The target is an ArsR family transcriptional regulator from Candidatus Lokiarchaeota, possibly a single domain of it.

Target sequence: MSELTEKIADFLKVLSDQTRLEILELLKNGEKTSKDIQTTLDKSQSTVSQHLKRLYDEDLILFEEKDNLKYYKIKYYYIFKILSFIQSFVITLQKDKVRKLTEYDRYDTLT

Starting nanobody, numbered sequentially along the chain: QVQLQESGGGLVQAGGSLRLSCAASGNIRSIKEVGWYRQAPGKEREFVAAIPGDGSTFYADSVKGRFTISRDNAKNTVYLQMNSLKPEDTAVYYCASNGQTYWGQGTQVTVSS

The two are predicted to dock like this:
Amino acid sequence: MSELTEKIADFLKVLSDQTRLEILELLKNGEKTSKDIQTTLDKSQSTVSQHLKRLYDEDLILFEEKDNLKYYKIKYYYIFKILSFIQSFVITLQKDKVRKLTEYDRYDTLT
Amino acid sequence: QVQLQESGGGLVQAGGSLRLSCAASGNIRSIKEVGWYRQAPGKEREFVAAIPGDGSTFYADSVKGRFTISRDNAKNTVYLQMNSLKPEDTAVYYCASNGQTYWGQGTQVTVSS
């Protein structure tokens, strides 16, 4: 139980980075080289390499070597269902936050 | 381990349909996700579709609306229904499981104009 909880926390830390989320979305439609990722996201080689290592170490991506280039790809597409549930809930929280602010603004205006 | 066998490939005219099958055997309880991939001559292998254990489906943009991945748990078989086929769909189609650890041998799909 505590070992699984620790693994869950480590997993969530890997997902808690905007660049890593963008890399996952980029890889959704097919494999990419590090250079493809650098160019598309306008990020340095060292930045992309660090993020790819984090994603690889957490088993979220794989790579295959061809002609001395690494082609990165999604390991399990189920990650996108997980991310879509998180996205839906984040949207719910934002709508509640905006609704509360609109209610206060409308109330202040009337009074 | 897990063995995967593709079938259902062949020659079809553009606009036609084919259904590919990926039959699993061996330690099938260990299978978490099955995917279809394809490789055309002179091109890199690319993702086509995936179906995790919960039945959700994922598709490459190039096949959305034309291809449907599904699963028959009783037969331990995953299907790829390919409709509105185009010459650019010509490739060897592979199924793979468990993070692309297990691969089938591939089945040729040829779409003529």

All structures were predicted, and every binding outcome was computed from them rather than measured.

The first design was E33N+P52F+D54W+N98Y. In CDR1, Glu33 had packed against target Tyr76 and Tyr77 and hydrogen-bonded to the backbone of Tyr77 and Tyr78. In CDR2, Pro52 and Asp54 lay against target Tyr78, with Asp54 forming a salt bridge to Lys81, while Asn98 in CDR3 grazed Tyr76. Under these substitutions, predicted binding was much worse, and no reliable complex emerged. Removing two carboxylates while adding three bulky rings may have cost both polar contacts and fit.

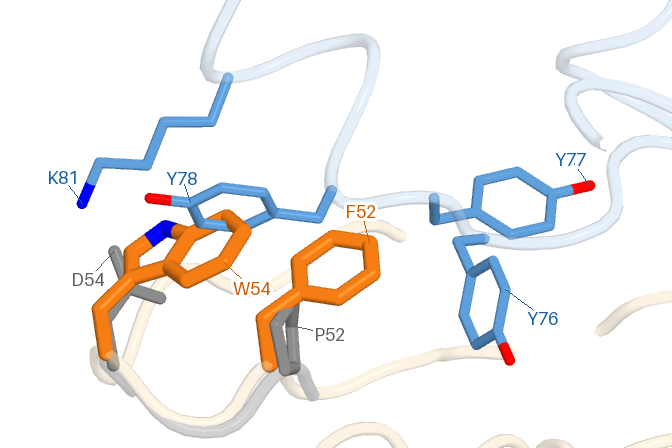
D54W and P52F on the earlier pose near target Tyr78 and Lys81, with old side chains gray, new ones orange and target residues blue. Each close-up shows one of several predicted models, with close polar atoms joined by dashes; a bond that most other predictions lack is treated as absent in the text.

E33D+N98D+G99P+T101D, also made from the starting nanobody, shortened Glu33 and altered CDR3, where Gly99 brushed target Leu62, Lys75 and Tyr76 and Thr101 made no lasting contact. With this set, modelled binding weakened sharply, leaving the pose uncertain. Aspartate keeps glutamate's charge but has less reach, and proline may have restricted the loop.

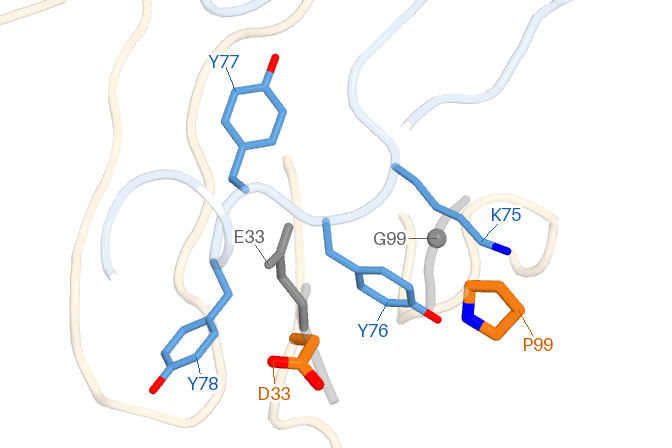
E33D and G99P on the earlier pose, beside target Lys75 to Tyr78.

P52S+S56N+Y59T changed only CDR2. Pro52 had rested on target Tyr78, while Ser56 and Tyr59 just reached Lys81 and Asn29, respectively. Binding-wise, this variant was predicted to be improved, and it became the best design so far. Asn56 packed against target Tyr78 and Lys81 and hydrogen-bonded to the lysine, whereas Ser52 and Thr59 contributed little contact. The longer amide at 56 plausibly helped, although it was not tested alone.

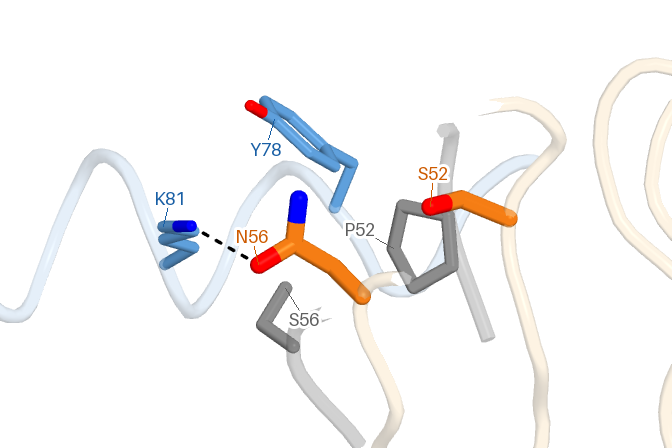
S56N and P52S beside target Tyr78 and Lys81.

E33R+N56G+F58W+G99E replaced that asparagine, along with Glu33, Gly99 and Phe58, which lay against target Tyr77 and Tyr78. Computed binding was much worse, with no dependable placement of the nanobody. Target Tyr77 begins a helix, where exposed backbone NH groups suit a carboxylate, so arginine at 33 was probably a poor match.

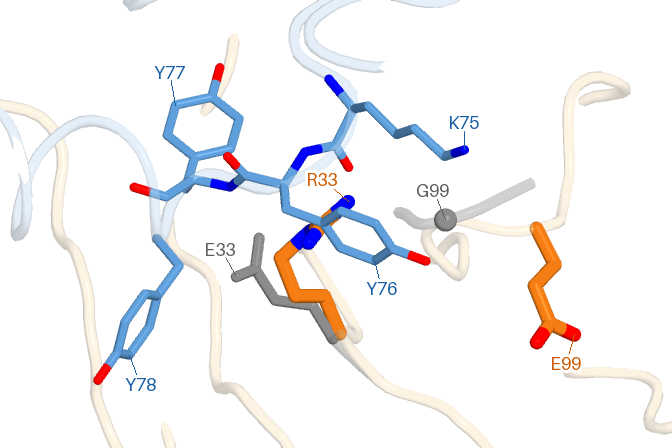
E33R and G99E on the earlier pose, near target Lys75 to Tyr78.

In R29W+K32F+S52L+T59Y, binder Lys32 had packed on target Tyr76 and Ser52 had skimmed Tyr78, while Arg29 and Thr59 had no steady partners. Predicted binding improved, making this the best design so far. The pose shifted, with Phe32 contacting target Tyr76 and Tyr78, and Leu52 contacting Tyr77, Tyr78 and Lys81. The restored Tyr59 made a backbone hydrogen bond to target Asn29, and Trp29 stayed off the interface. Better hydrophobic coverage of the tyrosines was a likely reason, though no single substitution could be credited.

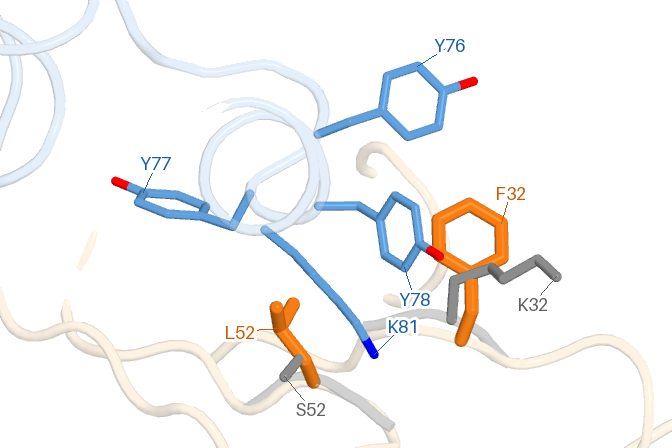
S52L and K32F near target Tyr76 to Tyr78 and Lys81, with the old binder laid onto the new pose.

D54A+Y59L+G99P altered Asp54, which paired with target Lys81, Tyr59 beside target Asn29, and the lightly contacting Gly99. The variant was predicted to be severely impaired, and its pose was unresolved. Alanine cannot form the salt bridge, and proline cannot adopt many of glycine's backbone angles, so either could have contributed.

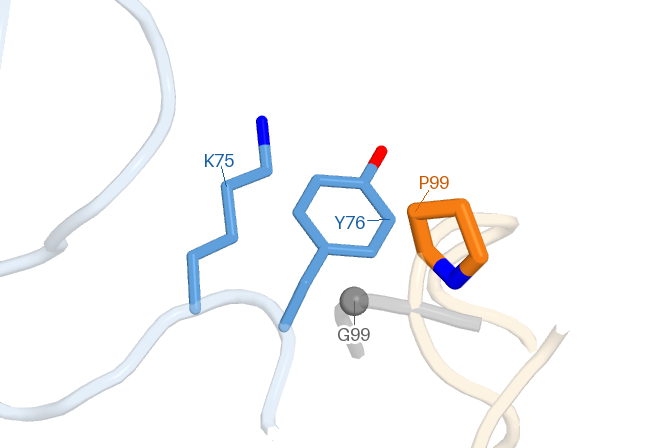
G99P on the earlier pose, beside target Lys75 and Tyr76.

F32V+F58Y+G99V changed Gly99 and two aromatic residues: Phe32, on target Tyr76 and Tyr78, and Phe58, now against target Lys28, Tyr77 and Phe80. Under these substitutions, expected binding was far worse, and no convincing complex formed. Valine may have been too small to span the tyrosines at 32, yet too large for position 99.

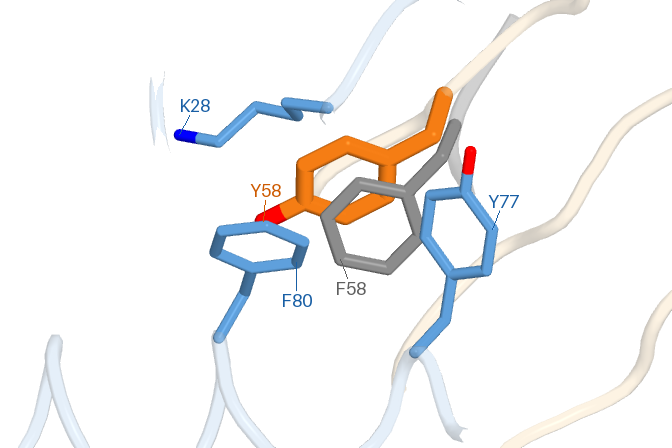
F58Y among target Lys28, Tyr77 and Phe80.

S30L+E33D+L52F+N98P involved the noncontacting Ser30, the backbone-binding Glu33, Leu52 on target Tyr77, Tyr78 and Lys81, and Asn98 at the edge of Tyr76. With these changes, modelled binding weakened greatly, and the nanobody could not be placed with confidence. A shorter acid beside a larger, stiffer ring may have spoiled the fit around the tyrosines.

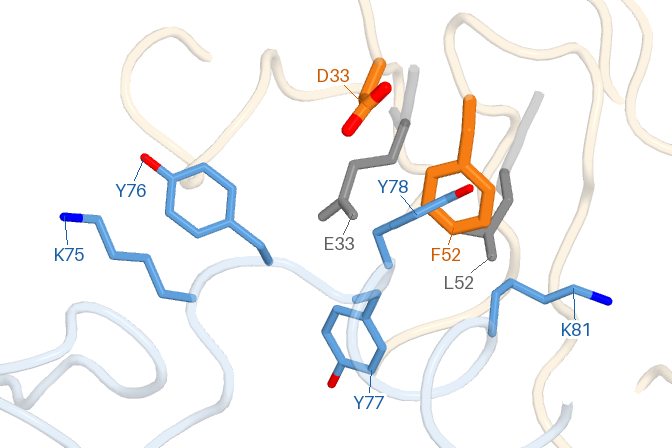
L52F and E33D near target Lys75 to Tyr78 and Lys81.

E33H+D54Q+Y59D+G99Y exchanged the acids facing the target's Tyr77 backbone and Lys81, together with Tyr59 near Asn29 and Gly99 near Lys75. Binding-wise, the variant was heavily impaired in the prediction, which gave no trustworthy pose. Histidine and glutamine can hydrogen-bond, but they lack the negative charge that probably suited these sites.

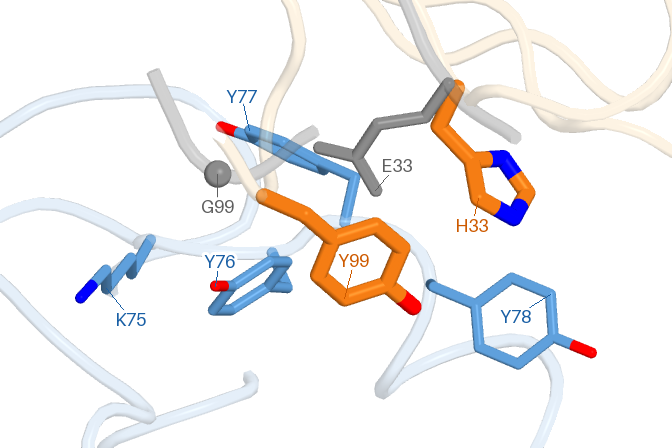
G99Y and E33H on the earlier pose, beside target Lys75 to Tyr78.

E33Y+L52T+Y59R+T101P replaced Glu33 and Leu52, both against target Tyr77, as well as Tyr59 by Asn29 and Thr101, now grazing Tyr76. Predicted binding was much worse, and the binding mode was unclear. Tyrosine would poorly mimic the carboxylate, and threonine offers less nonpolar surface than leucine.

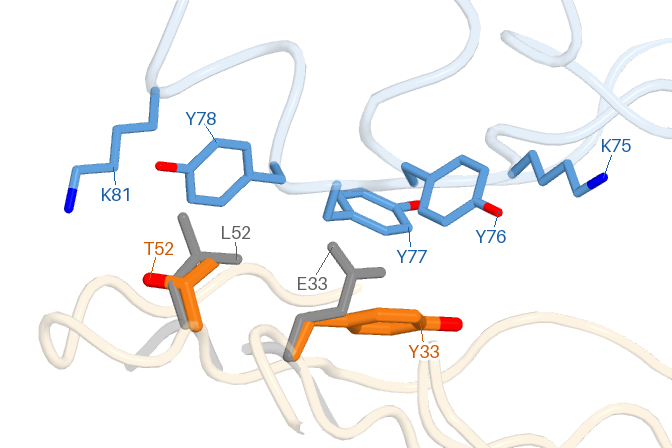
E33Y and L52T on the earlier pose, near target Lys75 to Tyr78 and Lys81.

L52P+F58Y+Y59F altered Leu52 and Phe58, which shared target Tyr77, and Tyr59, whose backbone bonded to Asn29. With this combination, computed binding weakened markedly. Tyr58 and Phe59 kept their predecessors' contacts, but Pro52 reached only the two tyrosines and missed target Lys81. Framework Arg45 lost backbone hydrogen bonds to target Glu64 and Lys73, while a few contacts appeared elsewhere. These modest differences did not fully explain so large a drop.

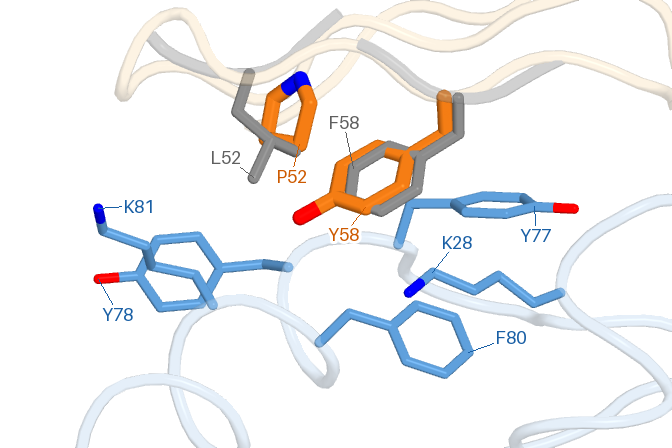
F58Y and L52P among target Lys28, Tyr77, Tyr78, Phe80 and Lys81.

L52Y+Y59L+Q100L changed the same leucine and tyrosine, plus Gln100 in CDR3, which packed on target Leu62 and hydrogen-bonded to the backbone of Ile74. The variant was predicted to be badly impaired, without a well-defined complex. Leucine at 100 has no side-chain group for hydrogen bonding, and a ring at 52 may have been too bulky.

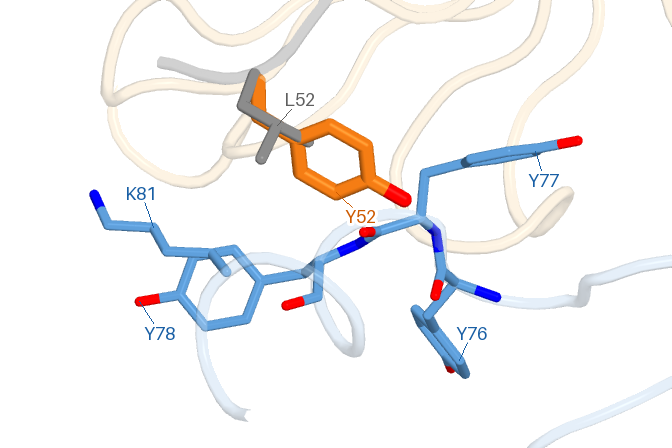
L52Y on the earlier pose, near target Tyr76 to Tyr78 and Lys81.

F32Y+A50L+L52G+N98M altered four residues around the target's tyrosines, including Ala50, which sat against Tyr77. Under these substitutions, modelled binding was far worse, and no pose could be trusted. Glycine would remove the packing supplied by Leu52, while leucine at 50 might crowd target Tyr77.

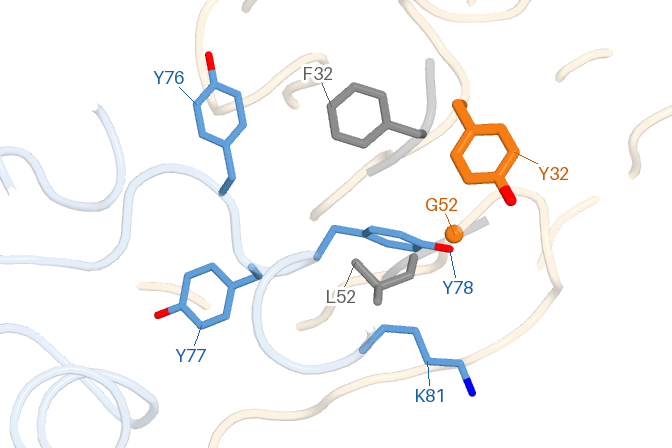
L52G and F32Y beside target Tyr76 to Tyr78 and Lys81.

I28T+I31T+V34M+N98P changed three binder residues with no persistent target contact, along with Asn98 at the fringe of target Tyr76. With these substitutions, predicted binding improved, and this became the best design so far. Pro98 packed against target Tyr76, while the other three remained out of contact. Proline's ring suits an aromatic face and may have steadied CDR3, although indirect effects from CDR1 were also possible. Its earlier appearance alongside S30L+E33D+L52F showed that N98P did not guarantee a gain.

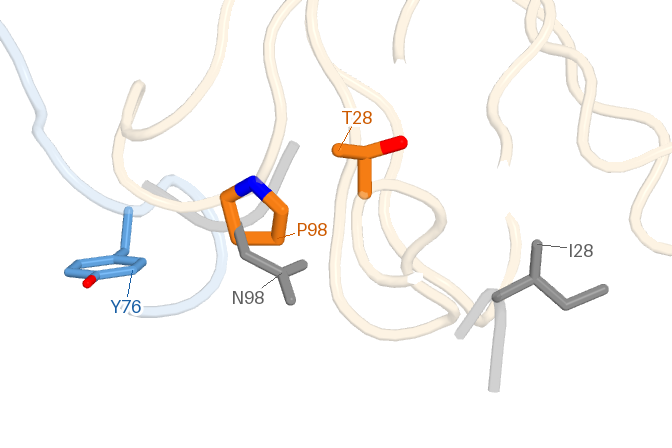
N98P and I28T, with target Tyr76.

T28I+S30I+F32K+E33D combined two noncontacting positions with Phe32 and Glu33, both on the target's tyrosine patch. Binding-wise, the variant was impaired in the model. Lys32 made no steady contact. Asp33 kept the hydrogen bond to the backbone of target Tyr77, but lost the one to Tyr78 and the packing on Tyr76 and Tyr77. This suggested that glutamate's length mattered as well as its charge, though losing Phe32 probably contributed too.

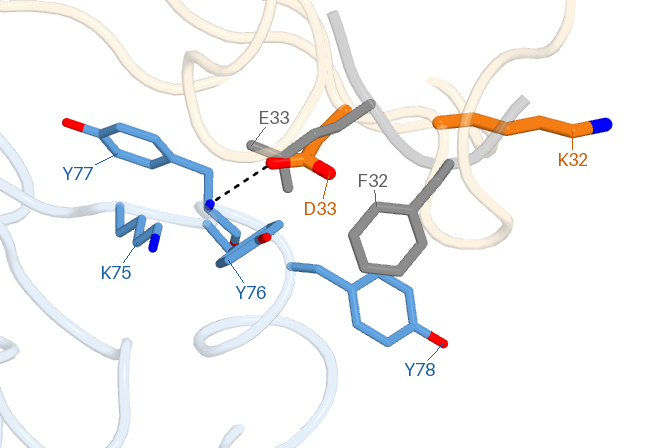
E33D and F32K near target Lys75 to Tyr78.

F32Y+E33P+D54Q+P98Y replaced three residues touching target Tyr76 and the aspartate paired with Lys81. Expected binding was much worse, with no credible pose. Proline at 33 and glutamine at 54 would forfeit both carboxylate interactions, a plausible cause of the decline.

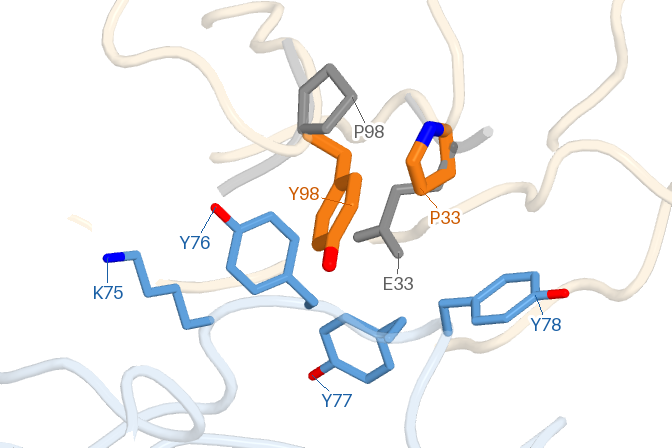
P98Y and E33P on the earlier pose, beside target Lys75 to Tyr78.

The best design overall carried I28T+R29W+I31T+K32F+V34M+P52L+S56N+N98P relative to the start. Its interface was modelled with confidence, and its predicted binding was far better than that of the starting nanobody.

Its sequence: QVQLQESGGGLVQAGGSLRLSCAASGNTWSTFEMGWYRQAPGKEREFVAAILGDGNTFYADSVKGRFTISRDNAKNTVYLQMNSLKPEDTAVYYCASPGQTYWGQGTQVTVSS

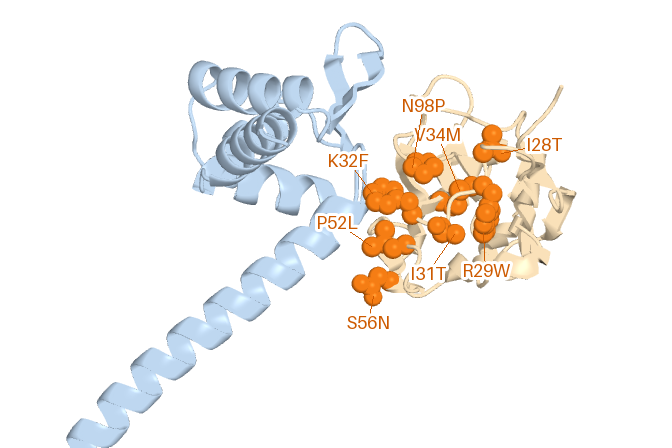
The whole final complex, with the target pale blue, the binder pale orange and side chains differing from the start as orange spheres.

The predictions favored a binder that covered target Tyr76, Tyr77 and Tyr78 with well-fitted nonpolar side chains: phenylalanine at 32, 47 and 58, a small alanine at 50, leucine at 52 and proline at 98. They also favored polar anchors in and around this patch, with Glu33 reaching the backbone of target Tyr77 and Tyr78, Asp54 pairing with target Lys81, and Gln100 bonding to the backbone of target Ile74. Backbone hydrogen bonds involving binder residues 45, 47, 59 and 61 extended the interface.

The predictions disfavored every design that replaced Glu33, even with aspartate, and every design that replaced Asp54 or Gly99, altered Phe58 or put an aromatic ring at 52. Because substitutions always came in groups, these were recurring patterns rather than isolated effects. Together they favored keeping the acidic anchors and the CDR3 glycine while filling the space around the target's tyrosines without crowding it.